A nanobody against a MarR family transcriptional regulator

The surface that this nanobody covered on its target, a MarR family transcriptional regulator from Bacteroidota, was assembled from loops, helices and strands. It mixed aromatic and aliphatic side chains with charged and polar ones.

Target sequence: MSEEEFDVMDELYFVQSFDYLKETLELGTKEILTALDSLYKQGLIKCLTAPDEECFYTVNVLEEGEKLFFLATKKGLMAHNTI

Starting nanobody sequence: EVQLVESGGGLVQPGRSLTLSCAASGFSIIGALMGWYRQAPGKQRELVAAILEEIIYYADSVKGRFTISRDNAKNSIYLQMNSLRPEDTALYYCAALDESEGFKQYWGQGTQVTVSS

All structures and changes in binding described here were predicted by computation, and none was confirmed by measurement. Residues are numbered sequentially along each chain, without an antibody numbering scheme. Every mutation was in the binder, and each mutant was built on and compared with the baseline, the best design up to that point.

In the starting design, the first baseline, a target loop running from Tyr13 to Gln16 met the binder's framework and all three of its complementarity-determining regions (CDRs). CDR2 also reached the target helix bearing Lys74 and Leu77, while CDR3 lay against the target's strand residues Lys46 and Leu71.

Applied to this binder, Glu53Arg + Ile56Val was predicted to be detrimental to binding. In CDR2, Glu53 had formed a salt bridge with target Lys74, whereas Ile56 only grazed target Asn81. The mutant could not be placed reliably on the target. Putting a positive charge opposite a lysine was a plausible cause, although the two mutations were not separated.

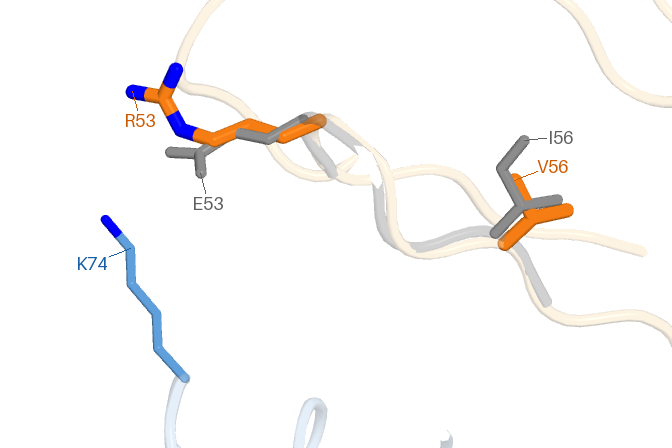
Glu53Arg + Ile56Val near target Lys74, with old side chains in gray, new ones in orange and the target's residues in blue. In every panel, a dashed line is a polar contact in that particular model; the text follows the consensus of the predictions, so the two can differ.

The Gly35Trp + Gln105Val mutant showed poorer predicted binding. Gly35 in CDR1 had lightly touched target Phe14, and Gln105 in CDR3 had rested against target Phe14 and Val15 while hydrogen bonding to the Val15 backbone. No dependable binding geometry emerged. Either mutation could have been responsible, since tryptophan needs far more room than glycine and a valine side chain cannot hydrogen bond.

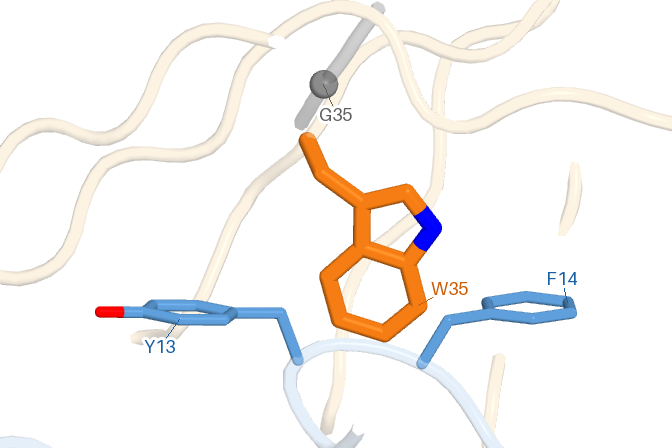
Gly35Trp beside target Tyr13 and Phe14.

In this binder, Leu52Trp + Ala96Ser did not appreciably alter computed binding, and neither mutation was kept. In CDR2, Leu52 had only brushed target Leu77, while the larger Trp52 lay against both Lys74 and Leu77. Position 96 in CDR3 stayed at the edge of target Phe14. Binder Ile55 lost its contact with target Asn81, which may have offset the added packing.

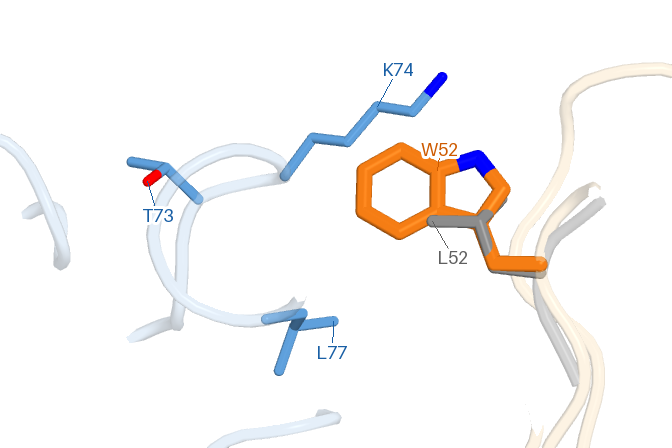
Leu52Trp with target Thr73, Lys74 and Leu77.

Modelling indicated that Ile55Arg weakened the interface. Ile55 in CDR2 had nestled against Leu77, Met78 and Asn81 on the target helix, and with arginine there the binder's position became uncertain. This single mutation suggested that a long, charged side chain was hard to accommodate beside the nonpolar leucine and methionine.

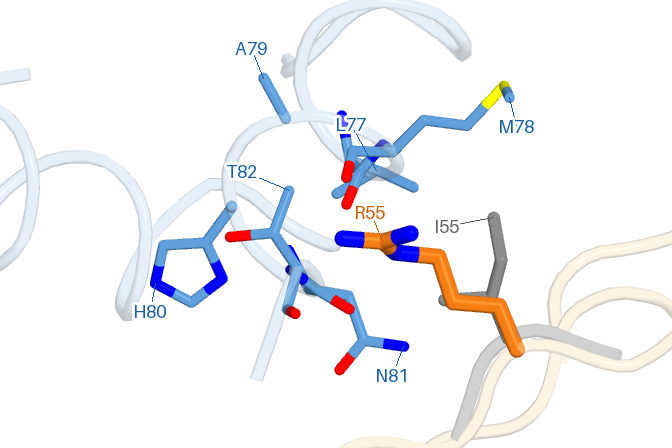
Ile55Arg laid onto the baseline's pose, beside target residues Leu77 to Thr82.

Leu33Phe + Ile56Thr was predicted to harm binding. Leu33 in CDR1 had contacted the rings of target Tyr13 and Phe14, while Ile56 hardly reached the target. The mutant gave no trustworthy complex to inspect. Adding an aromatic ring beside two others can look attractive, but a rigid phenylalanine may have crowded them, and an effect of the threonine could not be excluded.

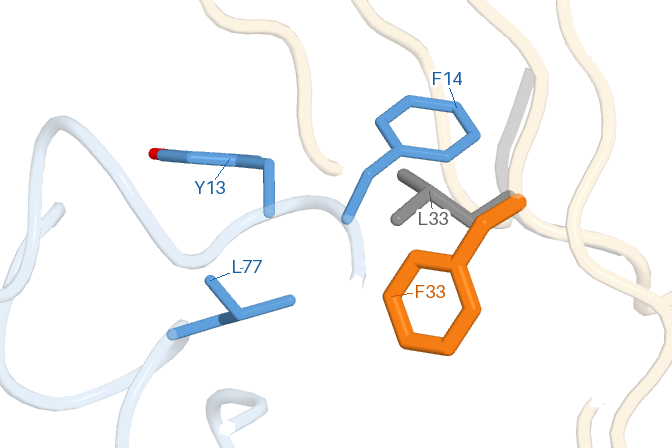
Leu33Phe with target Tyr13, Phe14 and Leu77.

The Leu33Trp + Gly102Leu mutant showed much poorer predicted binding. It put a still larger ring where Leu33 had met target Tyr13 and Phe14, and it replaced a CDR3 glycine that had skimmed target Asp52. Its placement was unresolved. Crowding at position 33 was one possible reason, and another was strain in CDR3, because glycine permits backbone angles that leucine disfavors.

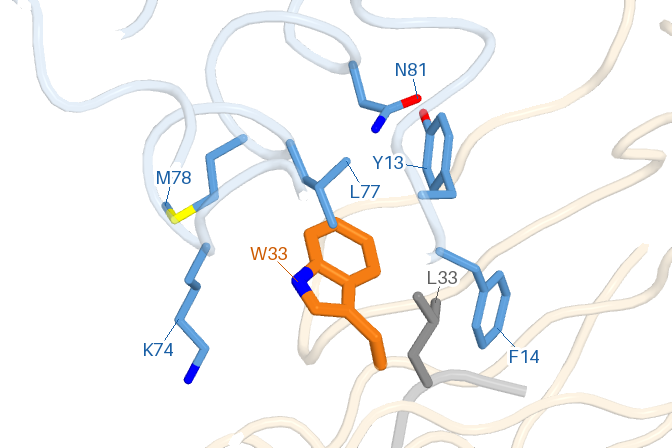
Leu33Trp with target Tyr13, Phe14 and helix residues including Lys74 and Leu77.

Phe103Tyr left computed binding about the same and was not carried forward. Phe103 in CDR3 had leaned on target Lys46 and Leu71. Tyrosine kept both contacts, reached target Glu54, and formed hydrogen bonds to Lys46 and Glu54. Polar groups give up bonds to water when they pair with each other, which may explain why the new bonds brought no clear gain.

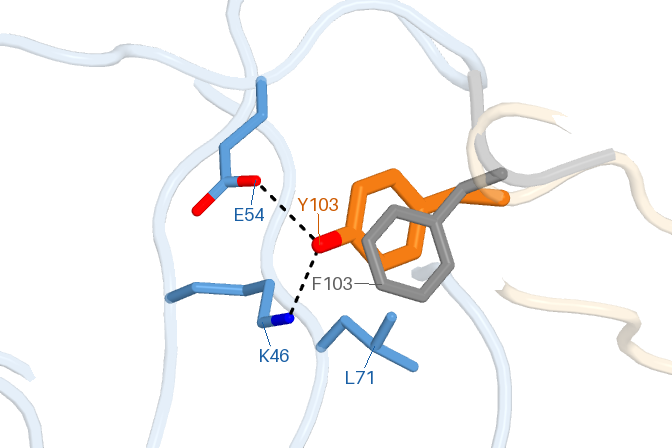
Phe103Tyr with target Lys46, Glu54 and Leu71.

According to the model, Ile56Leu + Leu97Trp weakened the interface. Leu97 in CDR3 had spanned target Phe14 and Leu71, linking nonpolar parts of the loop and a strand, whereas Ile56 was peripheral. The mutant had no well-defined position on the target. Tryptophan may have been too bulky for the space that leucine filled, though it was not tested alone.

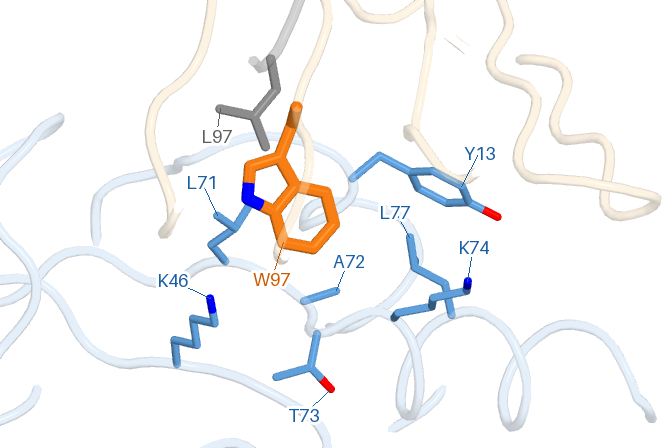
Leu97Trp among target residues including Tyr13, Lys46 and Leu71.

Applied to the same baseline, Ala96Ile + Phe103Arg was predicted to be detrimental to binding. Ala96 had made only glancing contact with target Phe14, and Phe103 had covered target Lys46 and Leu71. The new contacts could not be assigned with confidence. Arginine might have been repelled by Lys46, or the branched isoleucine might have fitted poorly at the base of CDR3.

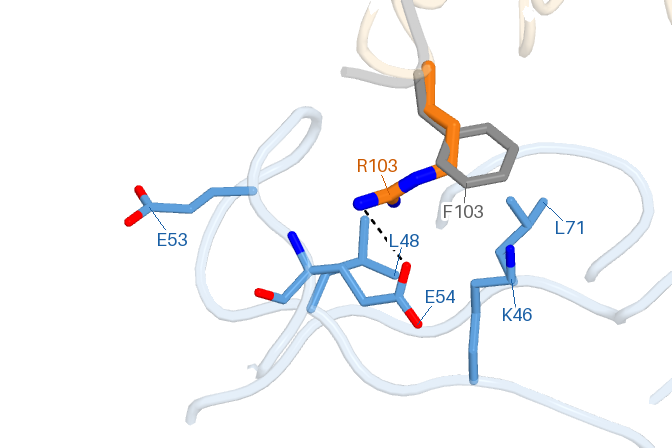
Phe103Arg with target Lys46, Leu48, Glu54 and Leu71.

The Gly35Asp + Ala96Tyr mutant showed far poorer computed binding. Both original residues were tiny and sat just within reach of target Phe14, and no reliable complex was obtained once they were replaced. A carboxylate is costly to bury beside a nonpolar ring and a tyrosine takes up considerable space, so either could have disturbed this site.

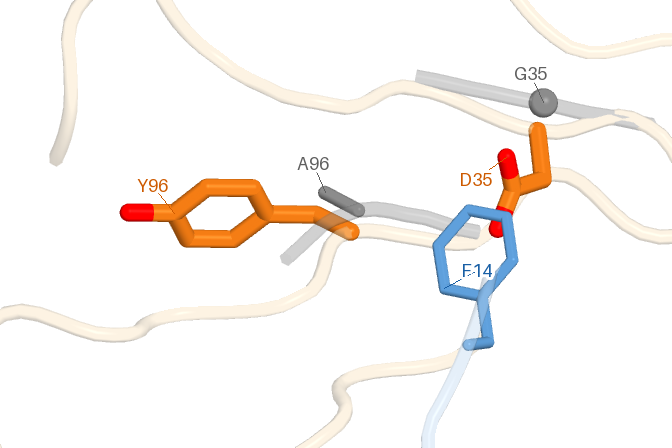
Gly35Asp + Ala96Tyr laid onto the baseline's pose, near target Phe14.

In this binder, Gly35Phe + Tyr57Val reduced predicted binding. Gly35 had bordered target Phe14, and Tyr57 in CDR2 had lain against target Tyr13 and His80. How the mutant sat on the target remained unclear. The pair may have added bulk where there was little room while removing a useful ring contact elsewhere.

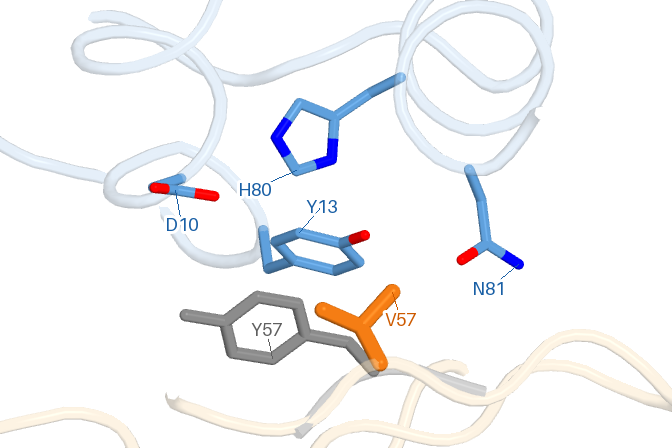
Tyr57Val laid onto the baseline's pose, with target Asp10, Tyr13, His80 and Asn81.

Modelling indicated that Leu33Ser + Tyr57His strengthened the interface, and this mutant became the baseline. Ser33 kept leucine's contact with target Phe14 but gave up Tyr13. His57 stayed against target Tyr13 and added a hydrogen bond to it, while losing His80. Elsewhere, binder Gln44 lost a hydrogen bond to target Glu23. The smaller side chains may have let the target's aromatic loop settle more comfortably, but the gain could not be assigned to either one.

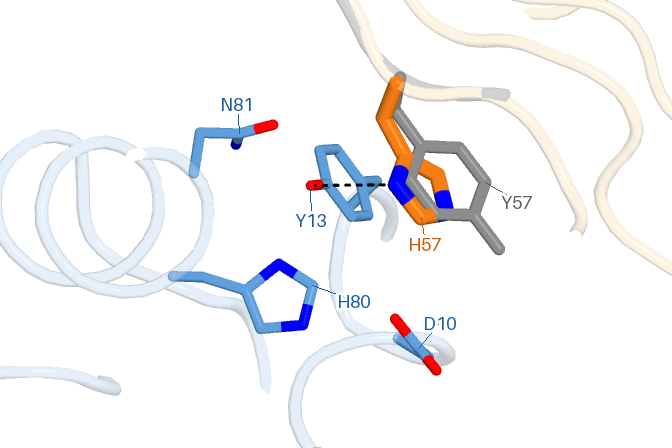
Tyr57His with target Asp10, Tyr13, His80 and Asn81.

Applied to this new baseline, Phe103Ile was predicted to be highly beneficial for binding, and it was carried forward. Phe103 had by then been resting on target Leu48 and Leu71. Isoleucine retained both and also contacted target Glu54. One added contact hardly accounted for so large a gain, but a compact, branched side chain may have matched the surface around the two leucines better than a flat ring.

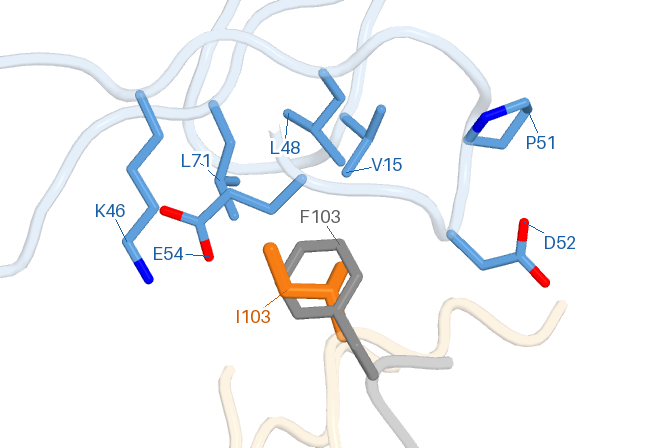
Phe103Ile among target residues including Lys46, Leu48, Glu54 and Leu71.

The Gly35Val + Ala96Tyr mutant showed much poorer predicted binding. Val35 pressed on target Phe14, which glycine had only grazed, while Tyr96 remained as marginal as alanine. Binder Leu52 and Trp107 gained contacts with target Tyr13 and Phe14, respectively, but binder Ser33 lost Phe14 and framework Leu47 lost both rings. This exchange suggested that the added bulk had shifted the target loop out of its seat.

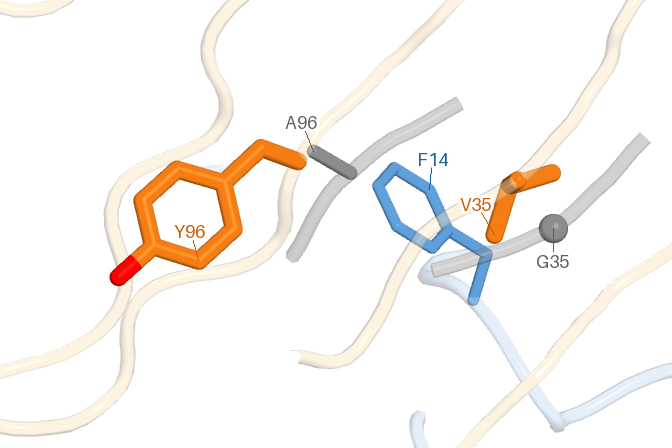
Gly35Val + Ala96Tyr beside target Phe14.

In this binder, Ile56Leu + Ala95Val boosted computed binding, and both mutations joined the baseline. Val95 in CDR3 contacted target Phe14 as alanine had, and Leu56, like isoleucine, scarcely reached target Asn81. Binder Ala50 gained a contact with Phe14, while binder Ile55 lost Asn81. Valine's two extra methyl groups may have made the fit around Phe14 snugger, although a contribution from Leu56 remained possible.

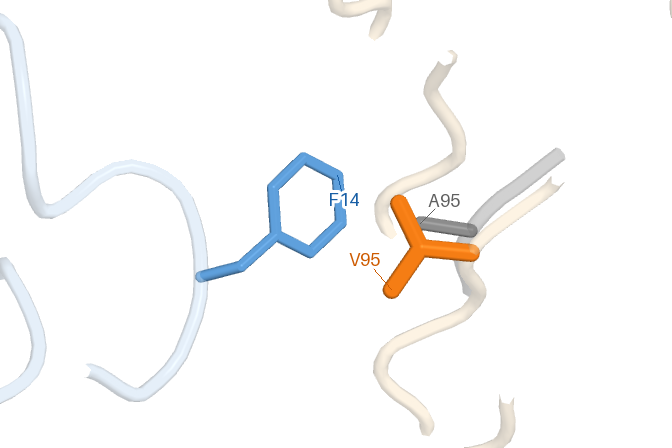
Ala95Val beside target Phe14.

According to the model, Gly35Tyr greatly weakened the interface. Where glycine had hardly touched the target, tyrosine contacted Tyr13 and Phe14 and hydrogen bonded to the Tyr13 backbone. However, binder Ser33 and Tyr37 both lost Phe14, and Tyr37 also lost its hydrogen bond to target Gln16. The new ring apparently made its contacts at its neighbors' expense, implying that glycine's value lay in the space it left open.

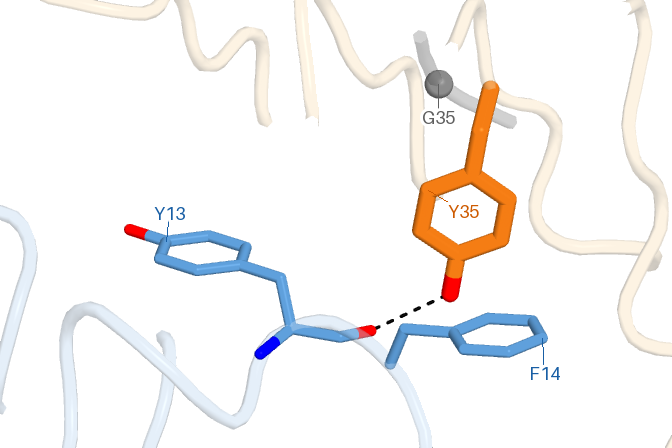
Gly35Tyr with target Tyr13 and Phe14.

Ile103Trp was predicted to be strongly detrimental to binding. In this baseline Ile103 sat against target Leu48 and Glu54, whereas tryptophan lay on target Lys46 and Leu71. The salt bridge between binder Glu99 and Lys46 also disappeared. The large ring probably could not use isoleucine's niche and disturbed the neighboring charge pair.

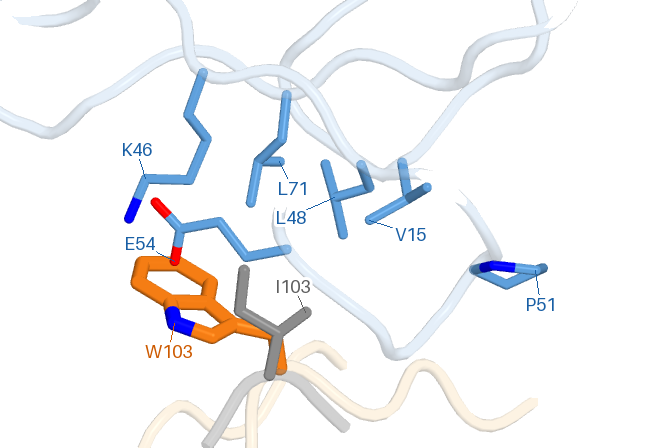
Ile103Trp among target residues including Lys46, Leu48, Glu54 and Leu71.

The Ile55Ser mutant showed essentially unchanged predicted binding, so the baseline kept isoleucine. Ile55 had contacted target Leu77, while serine merely brushed target Asn81. Target Tyr13 gained a contact with binder Leu52 and lost one with binder Ala50. Nonpolar packing at position 55 therefore seemed dispensable in this baseline, and the earlier arginine had more likely suffered from its size or charge than from the loss of isoleucine.

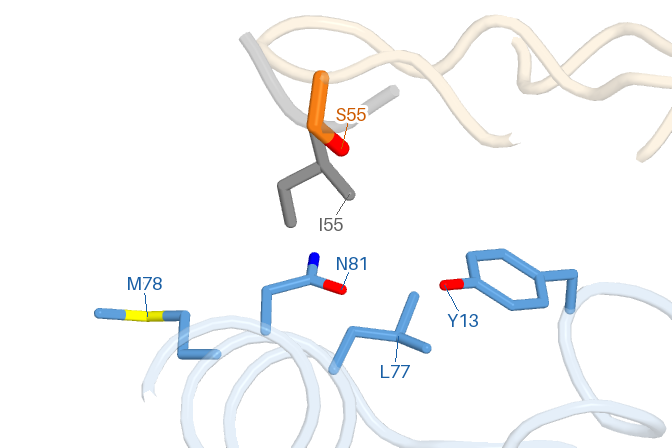
Ile55Ser with target Tyr13, Leu77, Met78 and Asn81.

In this binder, His57Met + Gln105Asp sharply reduced computed binding. His57 had been touching target Asp10 and Tyr13, and methionine kept only Tyr13. Gln105 had lain against target Phe14 and Val15 and hydrogen bonded to the Val15 backbone, whereas aspartate made no lasting contact. Binder Ile55 regained target Asn81, evidently without making up the difference. Aspartate is shorter than glutamine and lacks its amide donor, which could explain the lost bond, but the two mutations may have shared the cost.

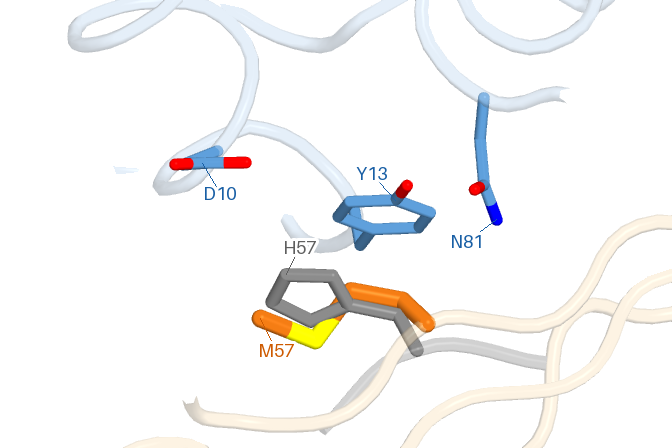
His57Met with target Asp10, Tyr13 and Asn81.

The best design of the series carried Leu33Ser + Ile56Leu + Tyr57His + Ala95Val + Phe103Ile. It was predicted to bind far better than the starting nanobody, and its interface was modelled with confidence.

Final nanobody sequence: EVQLVESGGGLVQPGRSLTLSCAASGFSIIGASMGWYRQAPGKQRELVAAILEEILHYADSVKGRFTISRDNAKNSIYLQMNSLRPEDTALYYCVALDESEGIKQYWGQGTQVTVSS

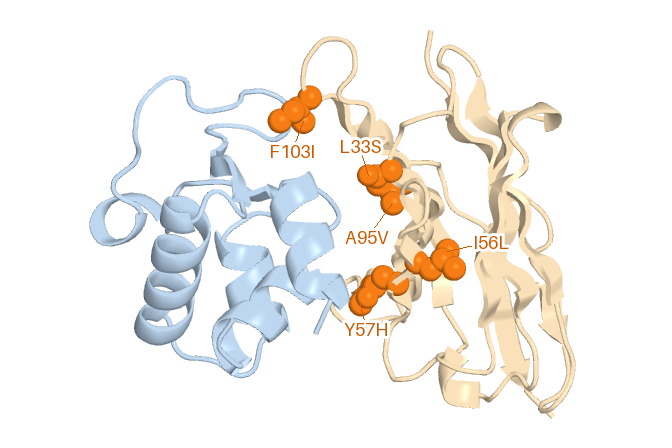
The whole final complex, with the target in pale blue, the binder in pale orange and side chains that differ from the start as orange spheres.

Taken together, the predictions favored a binder that enclosed target Tyr13 and Phe14 without crowding them. Binder Tyr37, Leu47, Ala50, Val95 and Leu97 supplied a largely nonpolar lining, and Gly35 appeared to leave the necessary room. Serine at 33 and histidine at 57 were favored as a pair, as were leucine at 56 and valine at 95. Against target Leu48 and Glu54, the branched, aliphatic Ile103 gave the clearest predicted gain from a single mutation.

Around that core, the favored design held hydrogen bonds from binder Gln105 to the target Val15 backbone, from binder Tyr37 to target Gln16, and from framework Gln44 and Arg45 to target Glu23 and Tyr20. The acidic binder residues Glu53 and Glu99 paired with target Lys74 and Lys46, respectively, while position 55 accepted either isoleucine or serine.

The predictions argued most directly against filling position 35, and against tryptophan at 103 or arginine at 55. With less certainty, because the mutations came in pairs, they also disfavored bulky replacements at 33, 96 and 97, arginine facing the target's lysines, and the loss of Gln105. Extra contacts alone were a poor guide to predicted binding, especially when they displaced those already holding the aromatic loop.